The target is 4-hydroxy-4-methyl-2-oxoglutarate aldolase.

Target sequence: MTEHTQPQPTADLYDERGDALDSVSLQFQDLGGATRFAGPIRTIRCHRDNALVKQLLNTPGEGAVLVVDGARSLESALMGDMIAESAVANGWAGVIINGAIRDRAAIAELRLGVKALGSNPRKSAKDGAGEIDVPVSFGGVTFEPGGRLWADEDGILVEPASTASAHSSTARADGVTAPGAPTRG

Starting minibinder sequence: QDYDFNDDYTDDELEAAITMLFQAMLRLLDARYASGPGSAGGIEAYQEYQKIQAQFRAAMKLLSARNDDD

Predicted starting complex, target first:
């Protein structure tokens, strides 16, 4: 069996690239079977509706990490075991959810990076509301399609699209910026 | 082509429509970026994306209501 090289530890990456990377300050639980993962960024913004998450993770991921801004809601899960299995089957490296998942025991057995704030057994609606591949902001960082991230047990480092390689940084540019990331409440 | 989804559609027909509509949404996002989001072509692509997403949402809502009843 050919052993795959894991991404660099985030602490070592930070020592090498210093202030060129943004470090996410929001604390996540590591809930997947892979705790170290990295890749190009894809995004979804949604609130208690996971139709877009389900559909996007059922398309080829090509090693990307999906960053889901669920508005910090722990009221319903945005991903369960079937969606996570689809992400593995489609070659996604990981999913970072500013929100909740469910089926933690099953998801922990998958070769998929998963960070989320927590879990709730209640499922989300599937009405299809939300936006795909728009900038999303949480934890003091903006995640842009065309950027790249590295994640492990220590946290998440983000390379902005403006500093990524020319090939990576020119793929997507959405002129619409999400409102600033104020805390709810 | 505008869909008017209703109870006469089977689950399989709704799932096929959802897949097709989602693929169209992704193609329209790609077209928006290729044209430049602020260009006339980019604005037109996004307007069409929003129309297709409304149809996608109508199909998703109908299928979700049936599965919740099962």
């Amino acid at each position: 069996m050919t052993e795959h090289t894991q991404p660099q530890p985030t602490a070592d990456l930070y020592d090498e690239r210093g202030d060129a990377l943004d470090s996410v300050s929001l604390q996540f639980q590591d809930l997947g079977g892979a705790t170290r993962f990295a890749g190009p960024i894809r995004t979804i913004r949604c609130h208690r509706d996971n139709a877009l998450v389900k559909q996007l993770l059922n398309t080829p991921g090509e090693g990307a990490v999906l960053v889901v801004d669920g508005a910090r809601s722990l009221e319903s899960a945005l991903m369960g075991d079937m969606i996570a299995e689809s992400a593995v089957a489609n070659g996604w490296a990981g999913v970072i959810i500013n929100g909740a998942i469910r089926d933690r025991a099953a998801i922990a057995e998958l070769r998929l990076g998963v960070k989320a704030l927590g879990s709730n057994p209640r499922k989300s609606a599937k009405d299809g509301a939300g936006e795909i591949d728009v900038p999303v902001s949480f934890g003091g960082v903006t995640f842009e399609p065309g950027g790249r991230l590295w994640a492990d047990e220590d946290g998440i480092l983000v390379e902005p699209a403006s500093t990524a390689s020319a090939h990576s940084s020119t793929a997507r540019a959405d002129g619409v910026t999400a409102p600033g990331a104020p805390t709810r409440g | 082509q505008d869909y008017d989804f209703n109870d006469d559609y089977t689950d399989d027909e709704l799932e096929a429509a959802i897949t097709m509509l989602f693929q169209a949404m992704l193609r329209l996002l790609d077209a928006r970026y290729a044209s430049g989001p602020g260009s006339a072509g980019g604005i037109e692509a996004y307007q069409e994306y929003q129309k297709i997403q409304a149809q996608f949402r109508a199909a998703m809502k109908l299928l979700s209501a049936r599965n919740d009843d099962d």

All structures and outcomes here are computed predictions, not measurements, and real binding may differ.

## Step 1: positions 22 and 26

With Phe22Gln/Leu26Ile in the binder's first helix, predicted affinity falls sharply. In the starting design, Phe22 lies against the target's Gln55, Leu56, Thr59 and Ile132, and Leu26 also touches Leu56. The variant cannot be placed reliably on the target. A polar amide probably suits this largely nonpolar patch poorly, though the pair does not isolate either substitution.

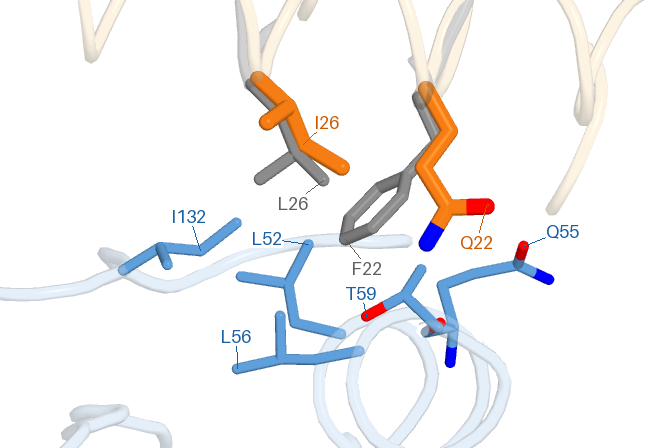
Phe22Gln/Leu26Ile laid onto the earlier pose near target Gln55, Leu56, Thr59 and Ile132, with old side chains gray, new ones orange and target residues blue. Each close-up shows one of several predicted models, with close polar atoms joined by dashes; the discussion ignores those that don't recur across predictions.

## Step 2: positions 18 and 49

Ile18Thr/Tyr49Ile leaves predicted affinity about level, and the starting design remains the running best. Ile18 in the first helix only grazes target Gln55, as Tyr49 in the second does target Ile132. Neither replacement keeps a steady contact, the pose shifts, and binder Met60 leaves target Ala51. These contacts appear to contribute little here.

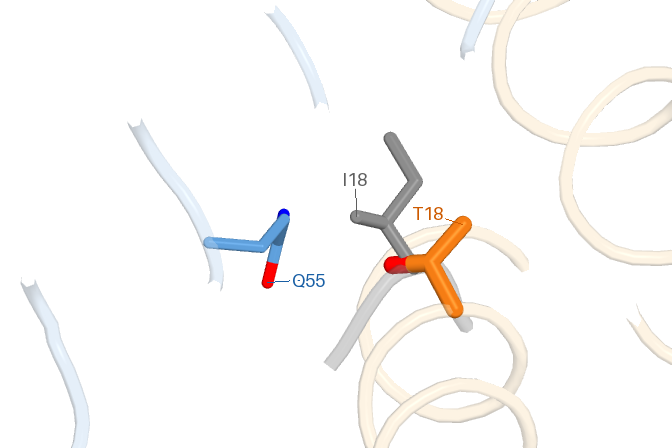
Ile18Thr beside target Gln55.

## Step 3: positions 22 and 53

The predicted effect of Phe22Glu/Gln53Lys is strongly negative, with no dependable pose. Glutamate puts a charge where the binder's aromatic ring sat. In the second helix, lysine replaces an amide that hydrogen-bonds to the backbone of target Gly128 and Gly130. Either change could be responsible.

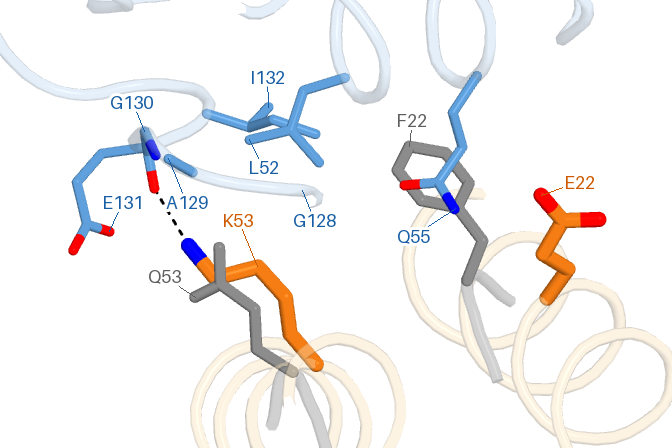
Phe22Glu/Gln53Lys with target Leu52, Gln55 and the stretch from Gly128 to Ile132.

## Step 4: position 18

Ile18Met makes the modelled interface deteriorate markedly. Methionine loses the faint contact with target Gln55, the pose shifts, and binder Phe56 comes away from target Leu52 and Gly128. Since threonine was tolerated, this position may prefer a short, branched side chain to a long one.

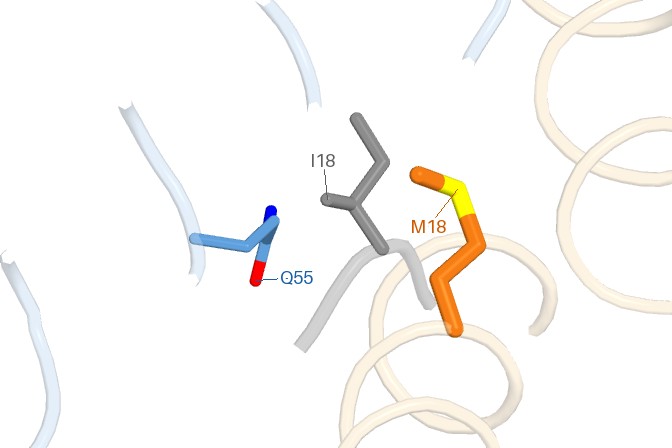
Ile18Met beside target Gln55.

## Step 5: position 29

Predicted affinity rises with Leu29Gln, which becomes the running best. Where leucine in the first helix rested against target Ile132, glutamine hydrogen-bonds to that residue's backbone, plausibly satisfying an exposed polar group of the loop. As the pose shifts, binder Phe22 reaches target Leu52 and binder Arg32 forms a salt bridge with target Glu131. The gain comes despite binder Asp30 now lying near the like charge of target Asp133.

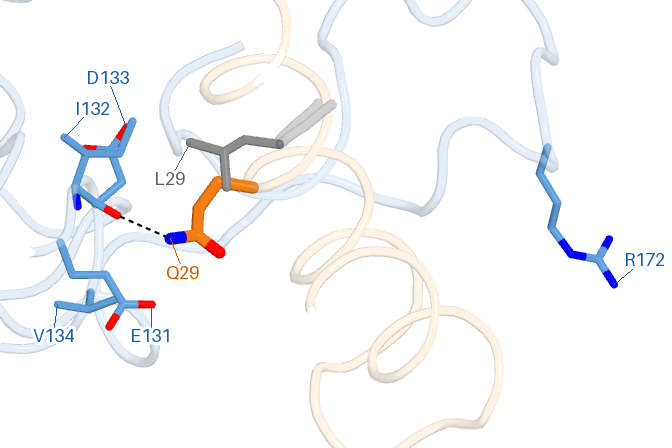
Leu29Gln with target Glu131, Ile132, Asp133, Val134 and Arg172.

## Step 6: positions 26 and 60

The modelled interface improves with Leu26Ile/Met60Ser, and both join Gln29 in the running best. Ile26 keeps the contact that leucine now has with target Ile132. In the second helix, Met60 brushed target Ala51 and Lys126, whereas Ser60 brushes Lys126 and Asp127.

The clearer gains lie elsewhere. Binder Gln29 hydrogen-bonds to target Glu131, binder Tyr49 hydrogen-bonds to the backbone of target Ile132, and binder Phe56 meets target Ala51. The helices may be seating better, but neither substitution can take the credit alone. The tolerance of Ile26 here points to Phe22Gln as the likelier problem in step 1.

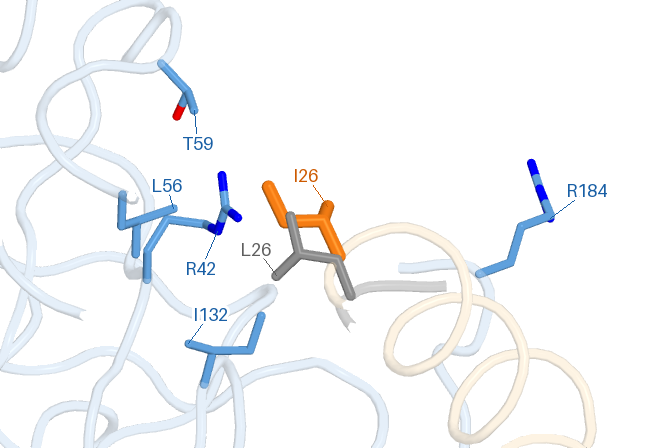
Leu26Ile with target Arg42, Leu56, Thr59, Ile132 and Arg184.

## Step 7: positions 22 and 29

Phe22Ile/Gln29Tyr has a large negative predicted effect. Ile22 keeps target Leu56 and Thr59 but gives up Leu52, Gln55 and Ile132. Tyr29 loses glutamine's hydrogen bonds and only skims target Pro145. The pose shifts and the binder's Arg32 salt bridge breaks, while new contacts from its C-terminal end to target Lys54 and Lys126 do not compensate. Both the smaller side chain at 22 and the bulkier one at 29 may contribute.

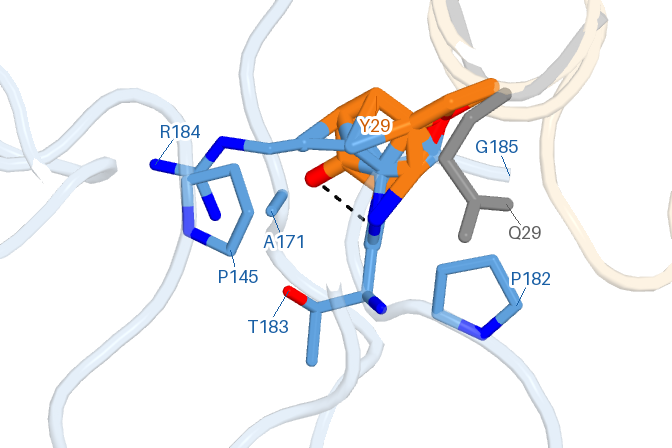
Gln29Tyr, with the old binder laid onto the new pose, near target Pro145, Ala171 and Pro182 to Gly185.

## Step 8: positions 34 and 61

Ala34Gly/Lys61Arg is essentially neutral in the prediction and is not kept. Position 34, in the first helix, has no steady target contact with either residue. In the second helix, arginine lies against target Asp127 as lysine did, preserving the positive charge. Binder Tyr33 gains a contact with target Val134 and binder Ser60 a hydrogen bond to the backbone of target Lys126, without evident benefit.

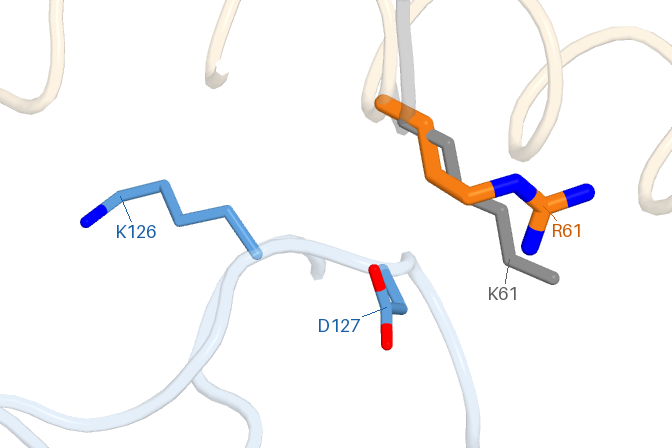
Lys61Arg beside target Lys126 and Asp127.

## Step 9: positions 61 and 69

Predicted affinity holds steady with Lys61Arg/Asp69Tyr, so the running best stands. Arg61 again rests on target Asp127. Asp69, in the binder's tail, had no lasting contact, whereas Tyr69 lies against target Lys54 and Met82 and makes a backbone hydrogen bond to Lys126. Binder Ser60, Ser64 and Asp68 also gain contacts. The cost of ordering a flexible tail may offset these additions.

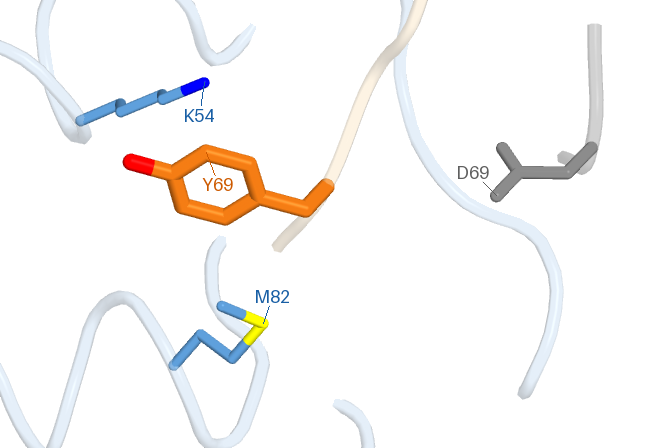
Asp69Tyr, with the old binder laid onto the new pose, near target Lys54 and Met82.

## Step 10: position 56

Phe56Ala lowers predicted affinity. From the binder's second helix, the ring bridges the target's helical Ala51, Leu52 and Gln55 and its loop residue Gly128. Alanine holds none of these contacts, which suggests that the site needs nonpolar bulk.

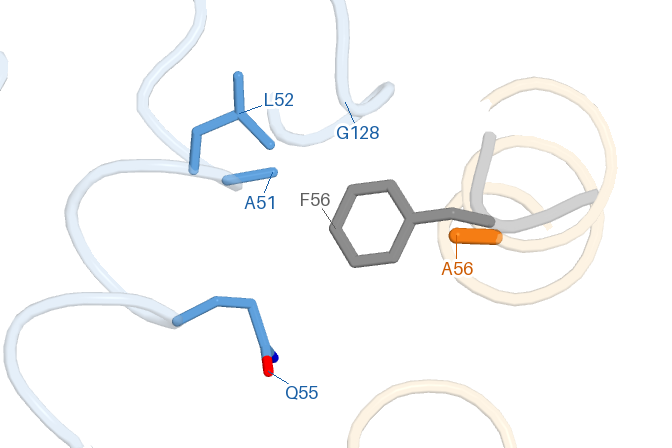
Phe56Ala with target Ala51, Leu52, Gln55 and Gly128.

## Step 11: position 61

Lys61Arg alone has no appreciable predicted effect, and lysine stays. Both side chains lie against target Asp127, so the two basic residues appear interchangeable. This also suggests that the accompanying substitutions in steps 8 and 9 are close to neutral.

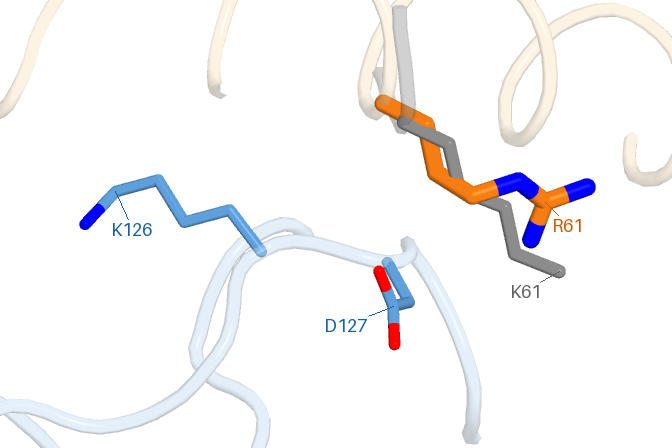
Lys61Arg next to target Lys126 and Asp127.

## Step 12: position 56

The modelled interface deteriorates severely with Phe56Lys. Lysine trades the ring's packing for a hydrogen bond to target Gln55. Losses spread to the binder's first helix, where Ile18, Ile26 and Gln29 part from target Gln55, Ile132 and Asp133, respectively. The drop exceeds that for alanine, probably because a charge in this nonpolar site adds a penalty to the loss of the ring.

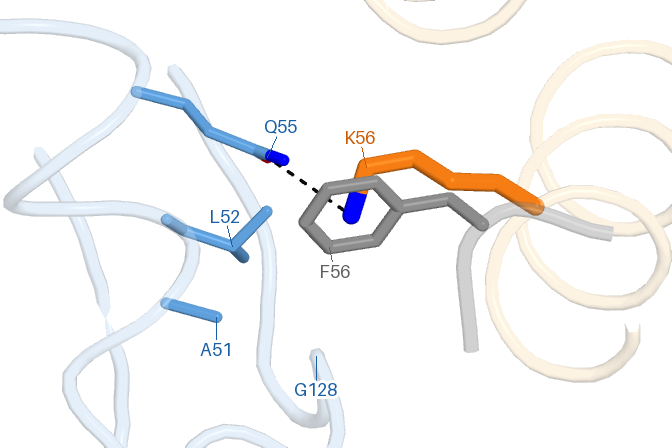
Phe56Lys with target Ala51, Leu52, Gln55 and Gly128.

## Step 13: position 33

Tyr33Phe leaves the modelled interface about as good as before and is not carried forward. In the first helix, tyrosine rests on target Pro135 and phenylalanine on the neighbouring Val134. Either ring finds a nonpolar partner, so the hydroxyl seems dispensable.

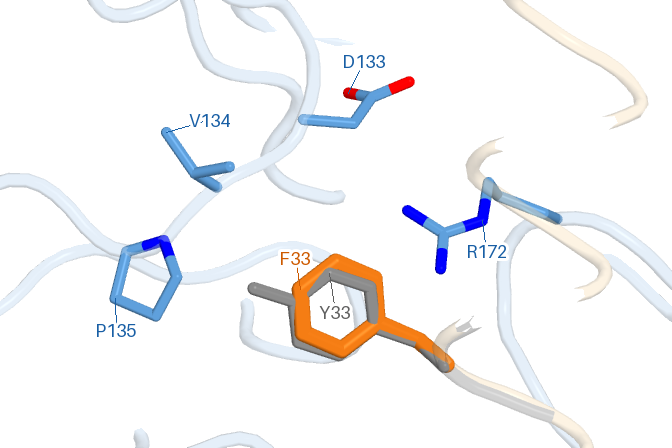
Tyr33Phe with target Asp133, Val134, Pro135 and Arg172.

## Step 14: positions 32 and 61

With Arg32Val/Lys61Glu, predicted affinity falls steeply and no trustworthy pose remains. Valine cannot form the first helix's salt bridge to target Glu131, and glutamate places a negative charge where lysine met target Asp127. Both changes plausibly weaken attraction to this acidic loop, but their shares cannot be separated.

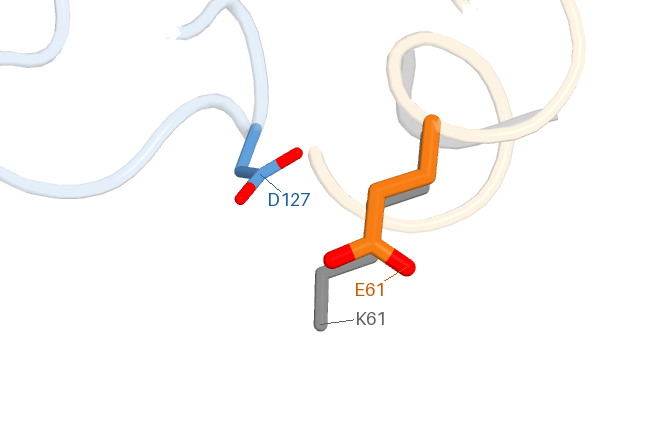
Lys61Glu laid onto the earlier pose beside target Asp127.

## Step 15: positions 18 and 19

For Ile18Lys/Thr19Ala, the predicted effect is heavily negative. In the running best, binder Ile18 rests on target Gln55, which Thr19 just touches. The variant adopts a different pose, with Ala19 out of steady contact and Lys18 forming a salt bridge to target Asp133 while approaching the positive Arg42 on a target strand. The result fits a preference for short side chains at 18, although Thr19Ala may contribute.

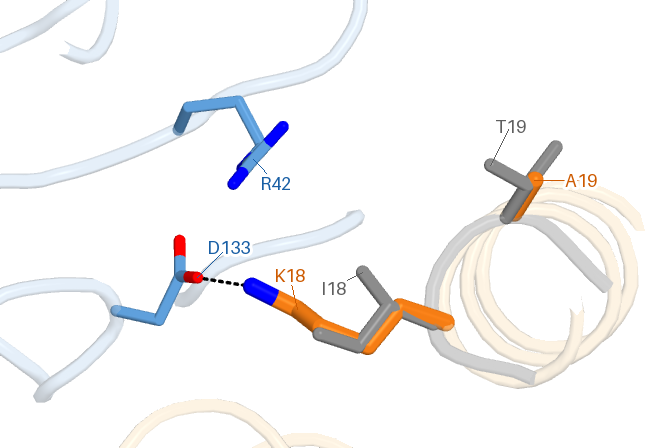
Ile18Lys/Thr19Ala, with the old binder laid onto the new pose, near target Arg42 and Asp133.

## Step 16: positions 32 and 49

Arg32Ala/Tyr49His brings a large fall in predicted affinity. Alanine removes the salt bridge to target Glu131, and histidine loses tyrosine's packing against Glu131 and Ile132 along with its hydrogen bond to the Ile132 backbone. The pose shifts, binder Gln29 loses its bond to Glu131, and binder Tyr33 moves from target Pro135 to Arg172. Tyr49 was replaceable in step 2, before it engaged the loop so fully, so either substitution could matter here.

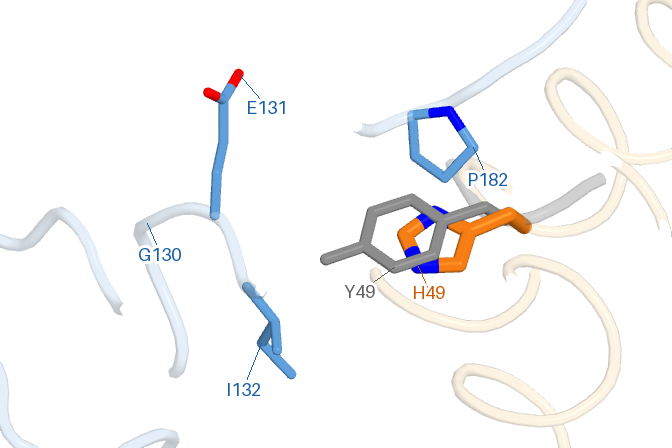
Tyr49His with target Gly130, Glu131, Ile132 and Pro182.

## What the predictions favor

The best design overall comes from step 6 and carries Leu26Ile/Leu29Gln/Met60Ser. Its modelled interface is confidently placed and far better than that of the start.

Final sequence: QDYDFNDDYTDDELEAAITMLFQAMIRLQDARYASGPGSAGGIEAYQEYQKIQAQFRAASKLLSARNDDD

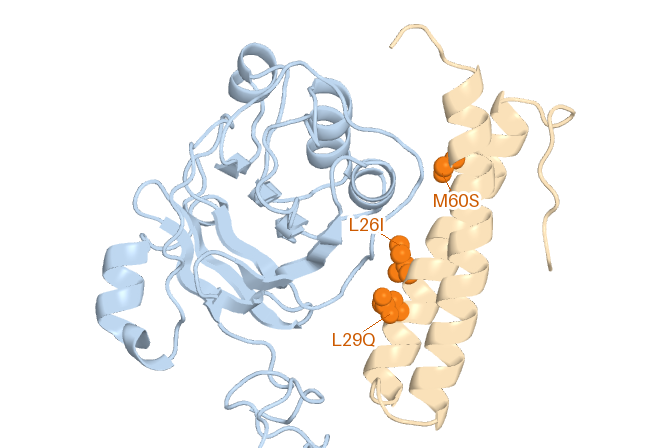
The final complex, with the target pale blue, the binder pale orange and side chains that differ from the start as orange spheres.

The predictions favor large nonpolar side chains against the target helix spanning Ala51 to Leu56. Binder Phe22 and Phe56 fill this role, flanked by Ile18 on target Gln55 and Ile26 on target Ile132. The evidence is direct for Phe56, while Phe22 was replaced only in pairs.

Along the target loop from Asp127 to Asp133, they favor hydrogen-bond donors and positive charge. Binder Gln29, the only substitution shown to help by itself, bonds to Glu131 and the Ile132 backbone. Binder Tyr46 also bonds to Glu131, and Tyr49, Gln53 and Arg57 bond to the loop's backbone. Binder Arg32 pairs with Glu131, and lysine or arginine at 61 meets Asp127. At binder position 33, tyrosine and phenylalanine serve about equally.

The predictions disfavor smaller, polar or charged replacements for the binder's Phe22 and Phe56, long side chains at 18, and, on the evidence of paired substitutions, losing the basic residues that face the acidic loop. Extra contacts from the binder's tail bring no predicted gain.